Researcher: The target is an arsenate reductase from Bacteroidota, with this sequence: MNLFYYLDSCDTCKRIMKFLNLPDSVNLREIKSDPVSEKELEKLKELAGSYEALFSKRARLYKERNLKEVNLQEADYKDLLLEHYTFLKRPVLVYKDEIYIGNSKKTTEAASLALRQGL

The starting minibinder has 67 residues: KITLTREQSLDFFFLLMAIMEDYGDKLSKKTRAVINESLKAIDKGLAENPGNEVIIDMTKAIEAANQ

Here is the predicted structure of the unmutated complex.
């Protein structure tokens, strides 16, 4: 299953999507209009190794709730990720059972290489 | 117009995106406009120049700065 998770209002996500030039075999998933289910999140966690790896500390609710001051556990990260789409790091590419999380140059270049090799 | 290597162009592109992600809500509307026009220019330059030499047209970013 090949999926690109993004937020339509996120310009960074859309710039990365264009940069990667995703093949037709990769399905697009807009996470506000079609939020990640618990079953999907469990699959993402298995690939990423933890719920924390998927969790965005840049979310508005993270700041508003002062979650920086809380010692969050895996169960907490899971609950927050299911509660609101903004807690999911973006973008996320799942390609050939590998996961590429976030918007760094290093991660984006790794995703690009994987896509070219998967021709 | 400025000329950068492809690696320099990518470094600049990702740096500006990181600034928008980390500081965007603290930046003025004018500053955000300059960064967005810069990102558009770099994206166009990378697309139009597939080799190592990337020509980037900063005219719209400069206009945004002068508004």
């Amino acid at each position: 299953m090949n999926l690109f998770y993004y937020l339509d209002s996120c310009d960074t996500c859309k710039r990365i999507m264009k940069f990667l030039n995703l093949p037709d075999s990769v399905n697009l998933r807009e996470i506000k209009s079609d939020p990640v289910s618990e079953k999907e999140l469990e699959k993402l966690k298995e690939l990423a190794g933890s719920y924390e790896a998927l969790f965005s500390k840049r979310a508005r609710l993270y700041k508003e709730r002062n979650l920086k001051e809380v010692n969050l556990q895996e169960a907490d990260y899971k609950d927050l990720l299911l509660e609101h789409y903004t807690f999911l790091k973006r973008p996320v590419l799942v390609y050939k059972d590998e996961i590429y999380i976030g918007n760094s140059k290093k991660t984006t270049e790794a995703a690009s290489l994987a896509l070219r090799q998967g021709l | 117009k400025i000329t950068l290597t492809r690696e320099q162009s990518l470094d600049f592109f990702f740096l500006l995106m990181a600034i928008m992600e980390d500081y965007g809500d603290k930046l003025s509307k004018k500053t955000r406009a300059v960064i967005n026009e810069s990102l558009k220019a770099i994206d166009k330059g990378l697309a139009e120049n597939p080799g190592n030499e990337v020509i980037i047209d900063m005219t719209k970013a400069i206009e945004a700065a002068n508004q």

Where do the two meet?

Modeller: The target offers a helical stretch carrying T12, R15, I16, K18 and F19, a second carrying K105, T108 and E109, and the loop residues R58, N103 and S104. On the binder's first helix, L10, F13, F14 and M17 provide packing, while D11, E21 and D22 make polar contacts. Its second helix adds N36, L39 and D43. All structures and binding effects here are computed estimates, untested by experiment. Each variant is compared with the parent, the best design up to that point.

Researcher: Can you tell me whether F14A damages the interface?

Modeller: Yes, predicted binding suffers badly. The parent's ring lies against target S104, K105 and T108, whereas the alanine variant has no reliable bound structure. A methyl group probably leaves too much of that surface uncovered.

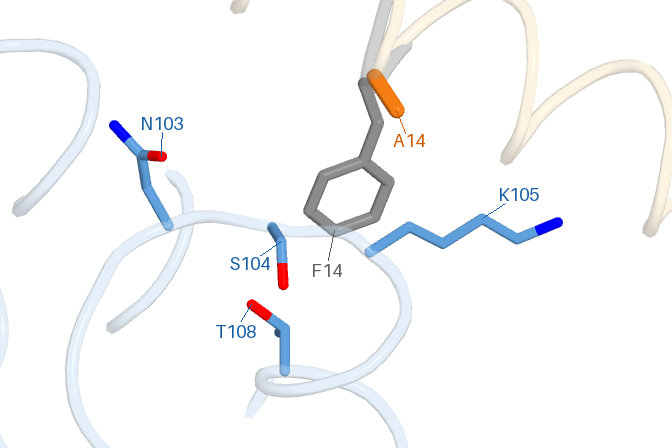
F14A is laid onto the parent's pose, with the old side chain gray, the new one orange, and target N103, S104, K105 and T108 blue. In every panel, a dashed line is a polar contact in that particular model; the text counts only contacts that most of the models share.

Researcher: Assume E7Q is introduced. Is binding predicted to drop?

Modeller: Yes, it's predicted to drop sharply. E7, on the binder's first helix, only grazes target K105, yet with glutamine the binder cannot be placed with confidence. So marginal a contact doesn't explain so large a loss.

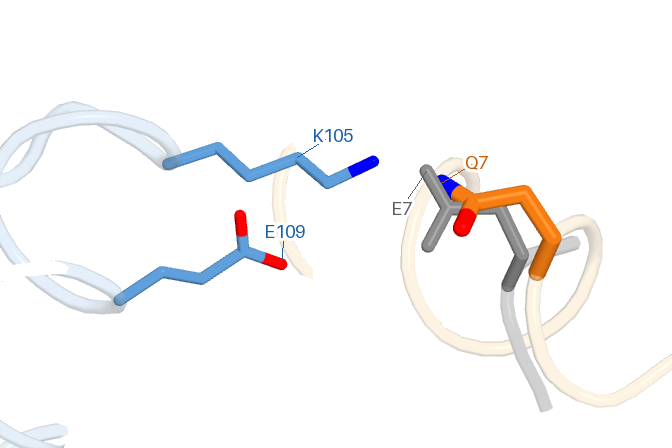
E7Q is shown with target K105 and E109.

Researcher: Does F13D reduce affinity for the target?

Modeller: Yes, computed affinity falls steeply. Binder F13 rests against target R15, and with aspartate no dependable complex emerges. An acid might seem a natural partner for arginine, but this position probably needs nonpolar bulk, which a short, charged side chain cannot supply.

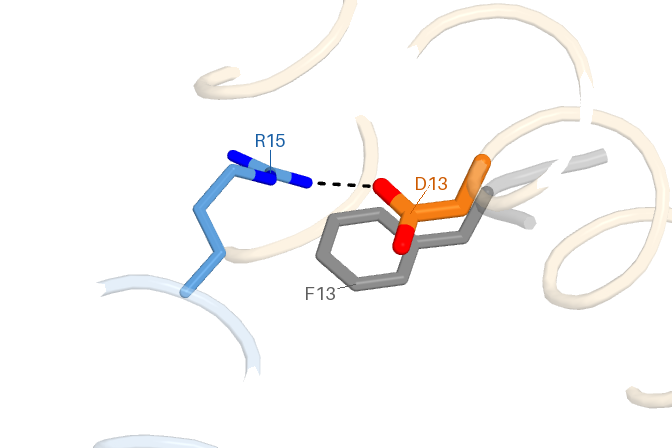
F13D is shown beside target R15.

Researcher: Before I order V54I, does it hurt binding?

Modeller: No, it's predicted to be essentially neutral. This position is on the binder's second strand, where neither valine nor isoleucine keeps in contact with the target. The parent retains V54.

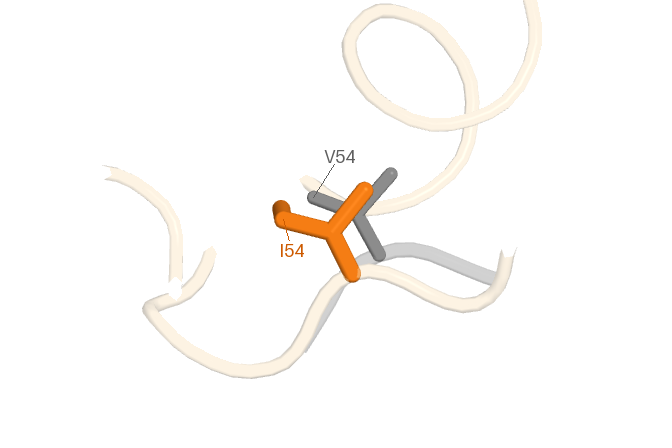
V54I is shown with no target residue near enough to draw.

Researcher: Would D22E damage the interface?

Modeller: No, binding is expected to hold. Both acids form a salt bridge from the binder's first helix to target R58, whose flexible side chain presumably accommodates the extra length. D22 stays.

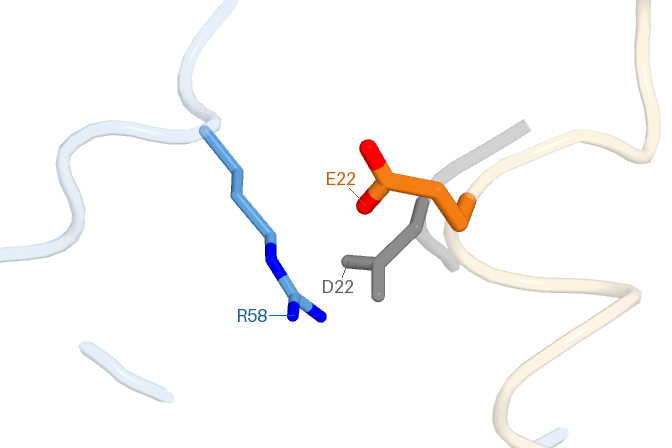
D22E is shown beside target R58.

Researcher: Suppose we introduce L10I. Does predicted binding drop?

Modeller: No, it's predicted to rise, and this variant becomes the parent. Leucine and isoleucine both lean on target F19. Branching closer to the backbone may fit that ring better, though the unchanged partner leaves the reason open.

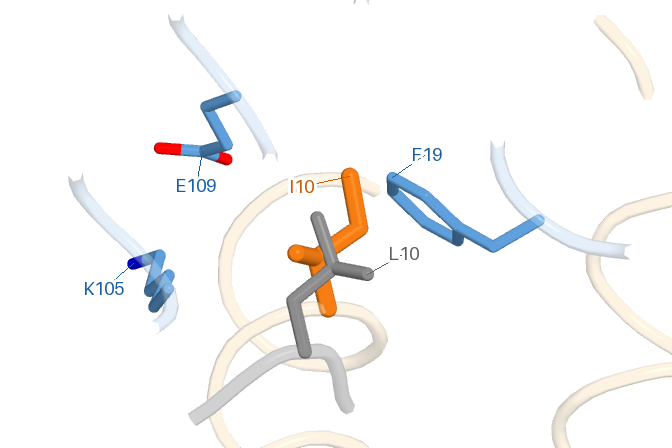
L10I is shown with target F19, K105 and E109.

Researcher: Does F13L lower this parent's affinity?

Modeller: Yes, modelled affinity decreases, so F13 stays. In this parent its ring meets target F19, while leucine meets target R15 instead. Binder N36 loses its hydrogen bond to R15, and binder D43 moves its packing and salt bridge from target K18 to R15. That rearrangement may cost more than it returns.

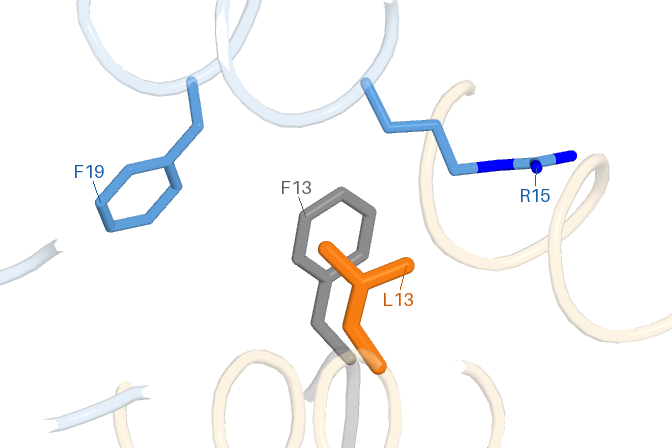
F13L is shown with target R15 and F19.

Researcher: Before L39W goes on the order sheet, does it hurt binding?

Modeller: Yes, binding is predicted to suffer. Tryptophan sits against target R15, as leucine does. Binder E21 gains a hydrogen bond to target N103, but binder D43 loses both its packing and its salt bridge with target K18. The bulky ring may shift how the second helix sits, and the parent keeps L39.

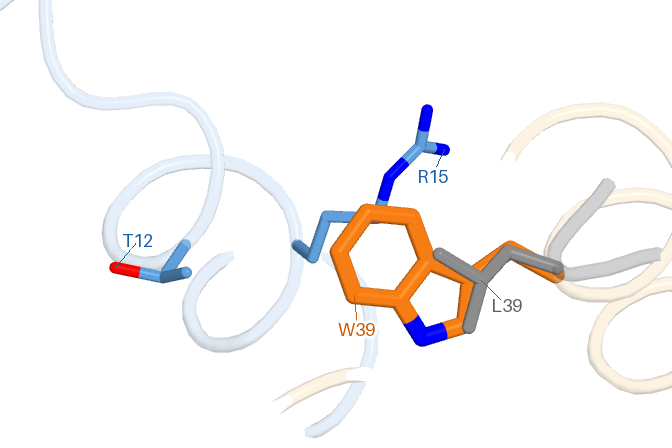
L39W is shown with target T12 and R15.

Researcher: Could you tell me whether D43G harms the interface?

Modeller: Yes, predicted binding weakens, and the substitution is set aside. Glycine gives up the packing and salt bridge that aspartate makes with target K18. Binder L46 settles against target F19, but apparently doesn't compensate. Glycine also tends to destabilize helices, which may add to the cost.

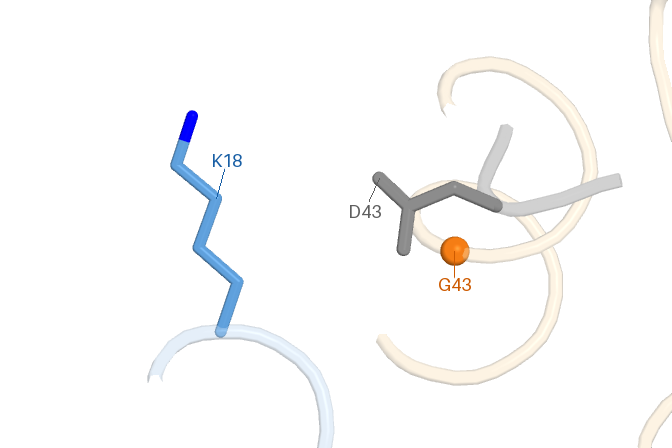
D43G is shown beside target K18.

Researcher: If K40D is introduced, is binding expected to fall?

Modeller: No, it's expected to rise. Lysine at this position on the binder's second helix has no lasting target contact, whereas aspartate forms a salt bridge with target R15. Reversing the charge plausibly suits this positive patch. The parent is now L10I+K40D.

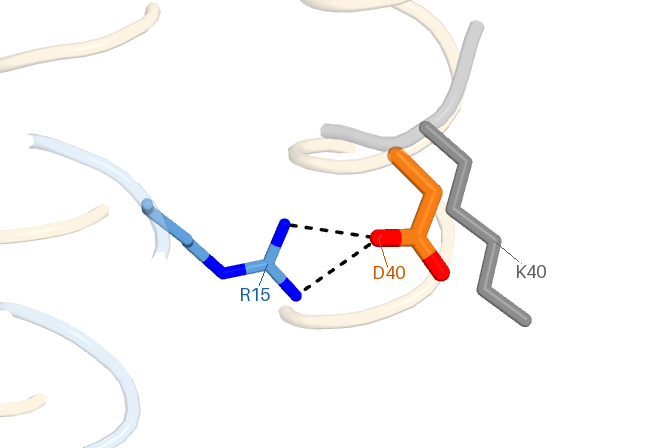
K40D is shown beside target R15.

Researcher: Does L46A reduce affinity?

Modeller: Yes, predicted affinity decreases. L46, further along the binder's second helix, just brushes target F19, and alanine loses even that. Binder M17 gains packing against target T12 while binder E21 loses it. Leucine may help enclose the nonpolar patch or support the binder's own fold, though these small changes don't settle it. L46 is retained.

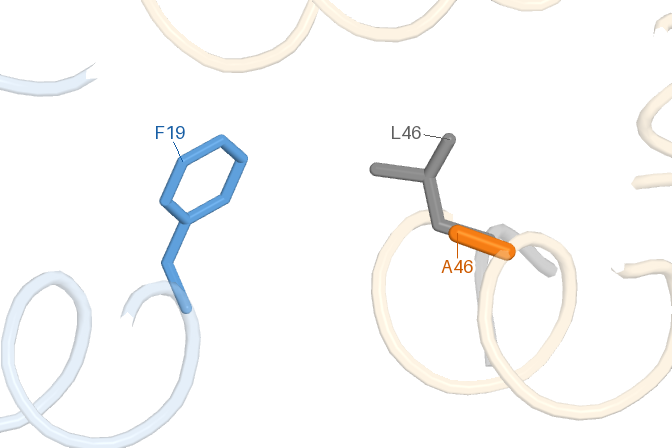
L46A is shown beside target F19.

Researcher: Before I order F14Y, is it bad for binding?

Modeller: Yes, predicted binding suffers severely. In this parent, F14 nestles among target F19, S104, K105 and T108, but the tyrosine variant has no trustworthy docked arrangement. The added hydroxyl may lack room or a hydrogen-bonding partner. Phenylalanine stays.

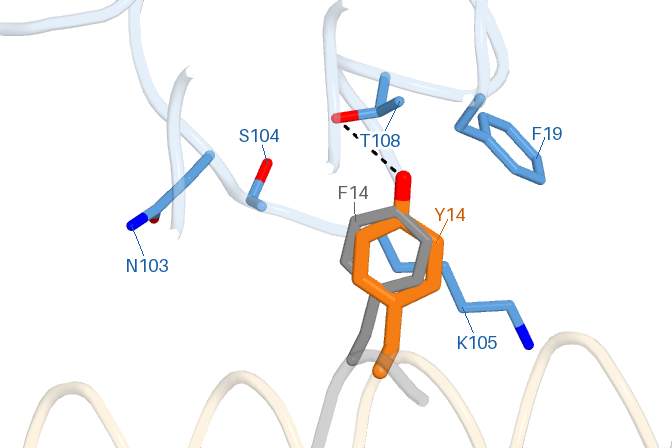
F14Y is shown with target F19, N103, S104, K105 and T108.

Researcher: Can you say whether E21Q damages the interface?

Modeller: No, modelled binding holds. Glutamate touches and hydrogen-bonds to target T12, and makes a salt bridge and a backbone hydrogen bond with target R58. Glutamine instead lies against R58 and hydrogen-bonds to target N103. The two arrangements seem to be worth about the same, and the parent keeps E21.

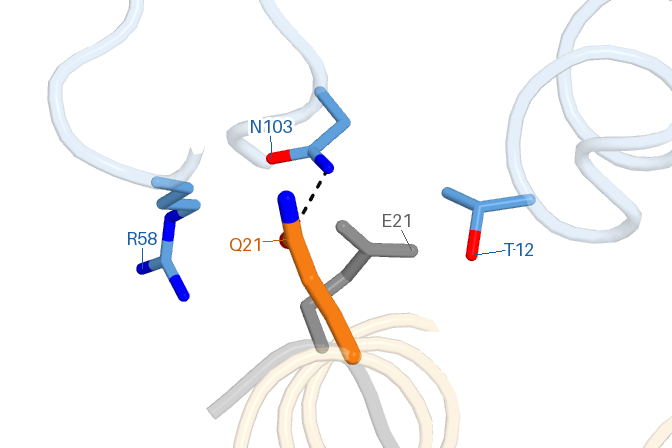
E21Q is shown with target T12, R58 and N103.

Researcher: Assume E7Q goes into the L10I+K40D parent. Is binding predicted to drop?

Modeller: No, it's predicted to stay level, so E7 remains. Here glutamate has no persistent partner, and glutamine only skims target K105 and E109. Binder L46 gains contact with target F19, while binder M17 loses contact with target I16. The same substitution is very costly in the starting design, so perhaps the improved interface tolerates it better.

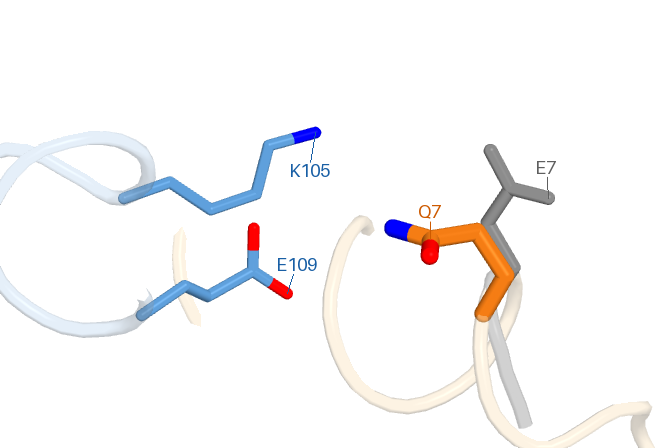
E7Q is shown near target K105 and E109.

Researcher: Does F14R weaken affinity?

Modeller: Yes, computed affinity decreases greatly, and F14 is kept. In place of the ring's contacts with target F19, S104, K105 and T108, there is no credible binding mode. Arginine probably fits poorly and brings a positive charge close to K105.

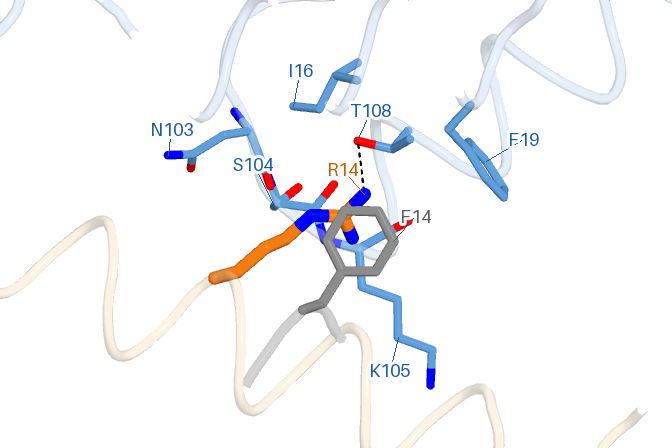
F14R is shown with target I16, F19, N103, S104, K105 and T108.

Researcher: Before I add D43L to the order, does it hurt binding?

Modeller: No, it's predicted to help. Leucine gives up the salt bridge to target K18 but still lies against that residue, and also reaches target R15 and F19. Binder M17 gains packing with target T12, and binder L46 with F19, while binder E21 loses its hydrogen bond and packing with T12. Arginine and lysine have long nonpolar stems, and covering them may outweigh an exposed charge pair. The parent becomes L10I+K40D+D43L.

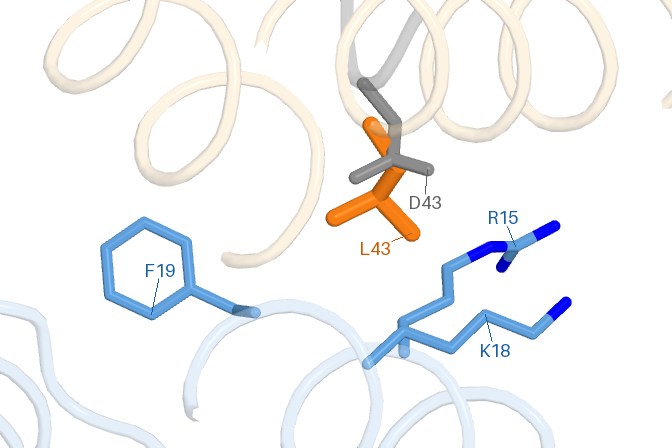
D43L is shown with target R15, K18 and F19.

Researcher: Would L43N damage that interface?

Modeller: No, binding is predicted to hold, and L43 stays. Asparagine keeps contact with target R15 and K18 but not F19, and binder M17 loses its packing against target T12 and I16. So position 43 needn't be hydrophobic. A neutral side chain spanning R15 and K18 may be what counts, which would also fit glycine's poor showing.

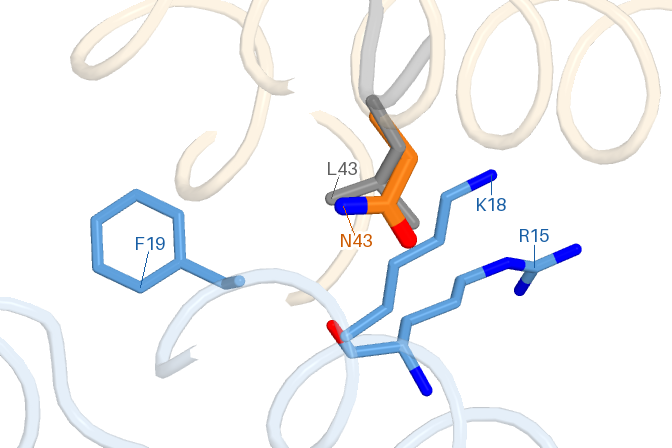
L43N is shown with target R15, K18 and F19.

Researcher: Suppose F13L is introduced into this parent. Is binding predicted to fall?

Modeller: No, it's predicted to rise, and the substitution is kept. Phenylalanine here touches target R15 and F19, while leucine touches only F19. Binder E21 regains its hydrogen bond to target T12 but loses its salt bridge to target R58, and binder M17 leaves T12. In the L10I parent, leucine goes to R15 instead and fares worse. Binder D40 and L43 now engage R15, which may free L13 for F19, though neither can be credited separately.

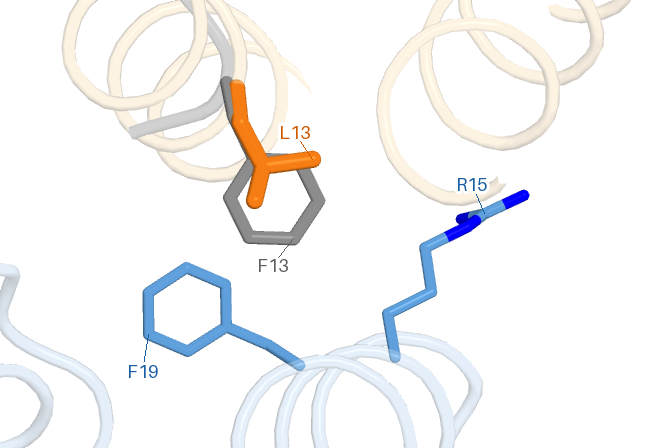
F13L is shown beside target R15 and F19.

Researcher: Which design comes out best overall?

Modeller: L10I+F13L+K40D+D43L, which has a confidently modelled interface and is predicted to bind far better than the start. Its sequence is: KITLTREQSIDFLFLLMAIMEDYGDKLSKKTRAVINESLDAILKGLAENPGNEVIIDMTKAIEAANQ

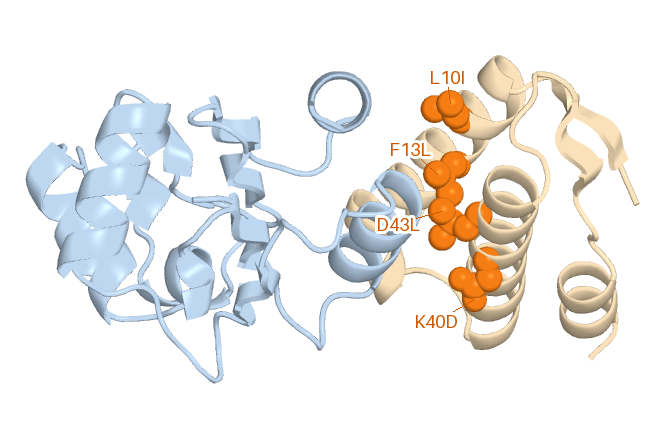
The whole final complex is shown with the target pale blue, the binder pale orange, and side chains that differ from the start as orange spheres.

Researcher: What does this target want from a binder?

Modeller: The predictions favor a nonpolar center bordered by acids. Binder F14 belongs against target S104, K105 and T108. Around target F19, they favor binder I10, L46 and, once D40 and L43 are present, L13. Binder M17 and L39 add packing along target R15, and position 43 does best with a neutral side chain, leucine or asparagine, across target R15 and K18.

At the border, the models pair binder D40 with target R15, binder D11 with target K105, and either acid at binder position 22 with target R58. Binder N36 hydrogen-bonds to R15, and position 21 accepts glutamate or glutamine. No variant tests D11, M17 or N36, so their roles rest on modelled contacts alone.

The predictions argue most strongly against alanine, tyrosine or arginine at binder position 14 and aspartate at 13. They also disfavor tryptophan at 39, glycine at 43 and alanine at 46. The effects of E7Q and F13L depend on the parent, so each needs judging in the design that will carry it.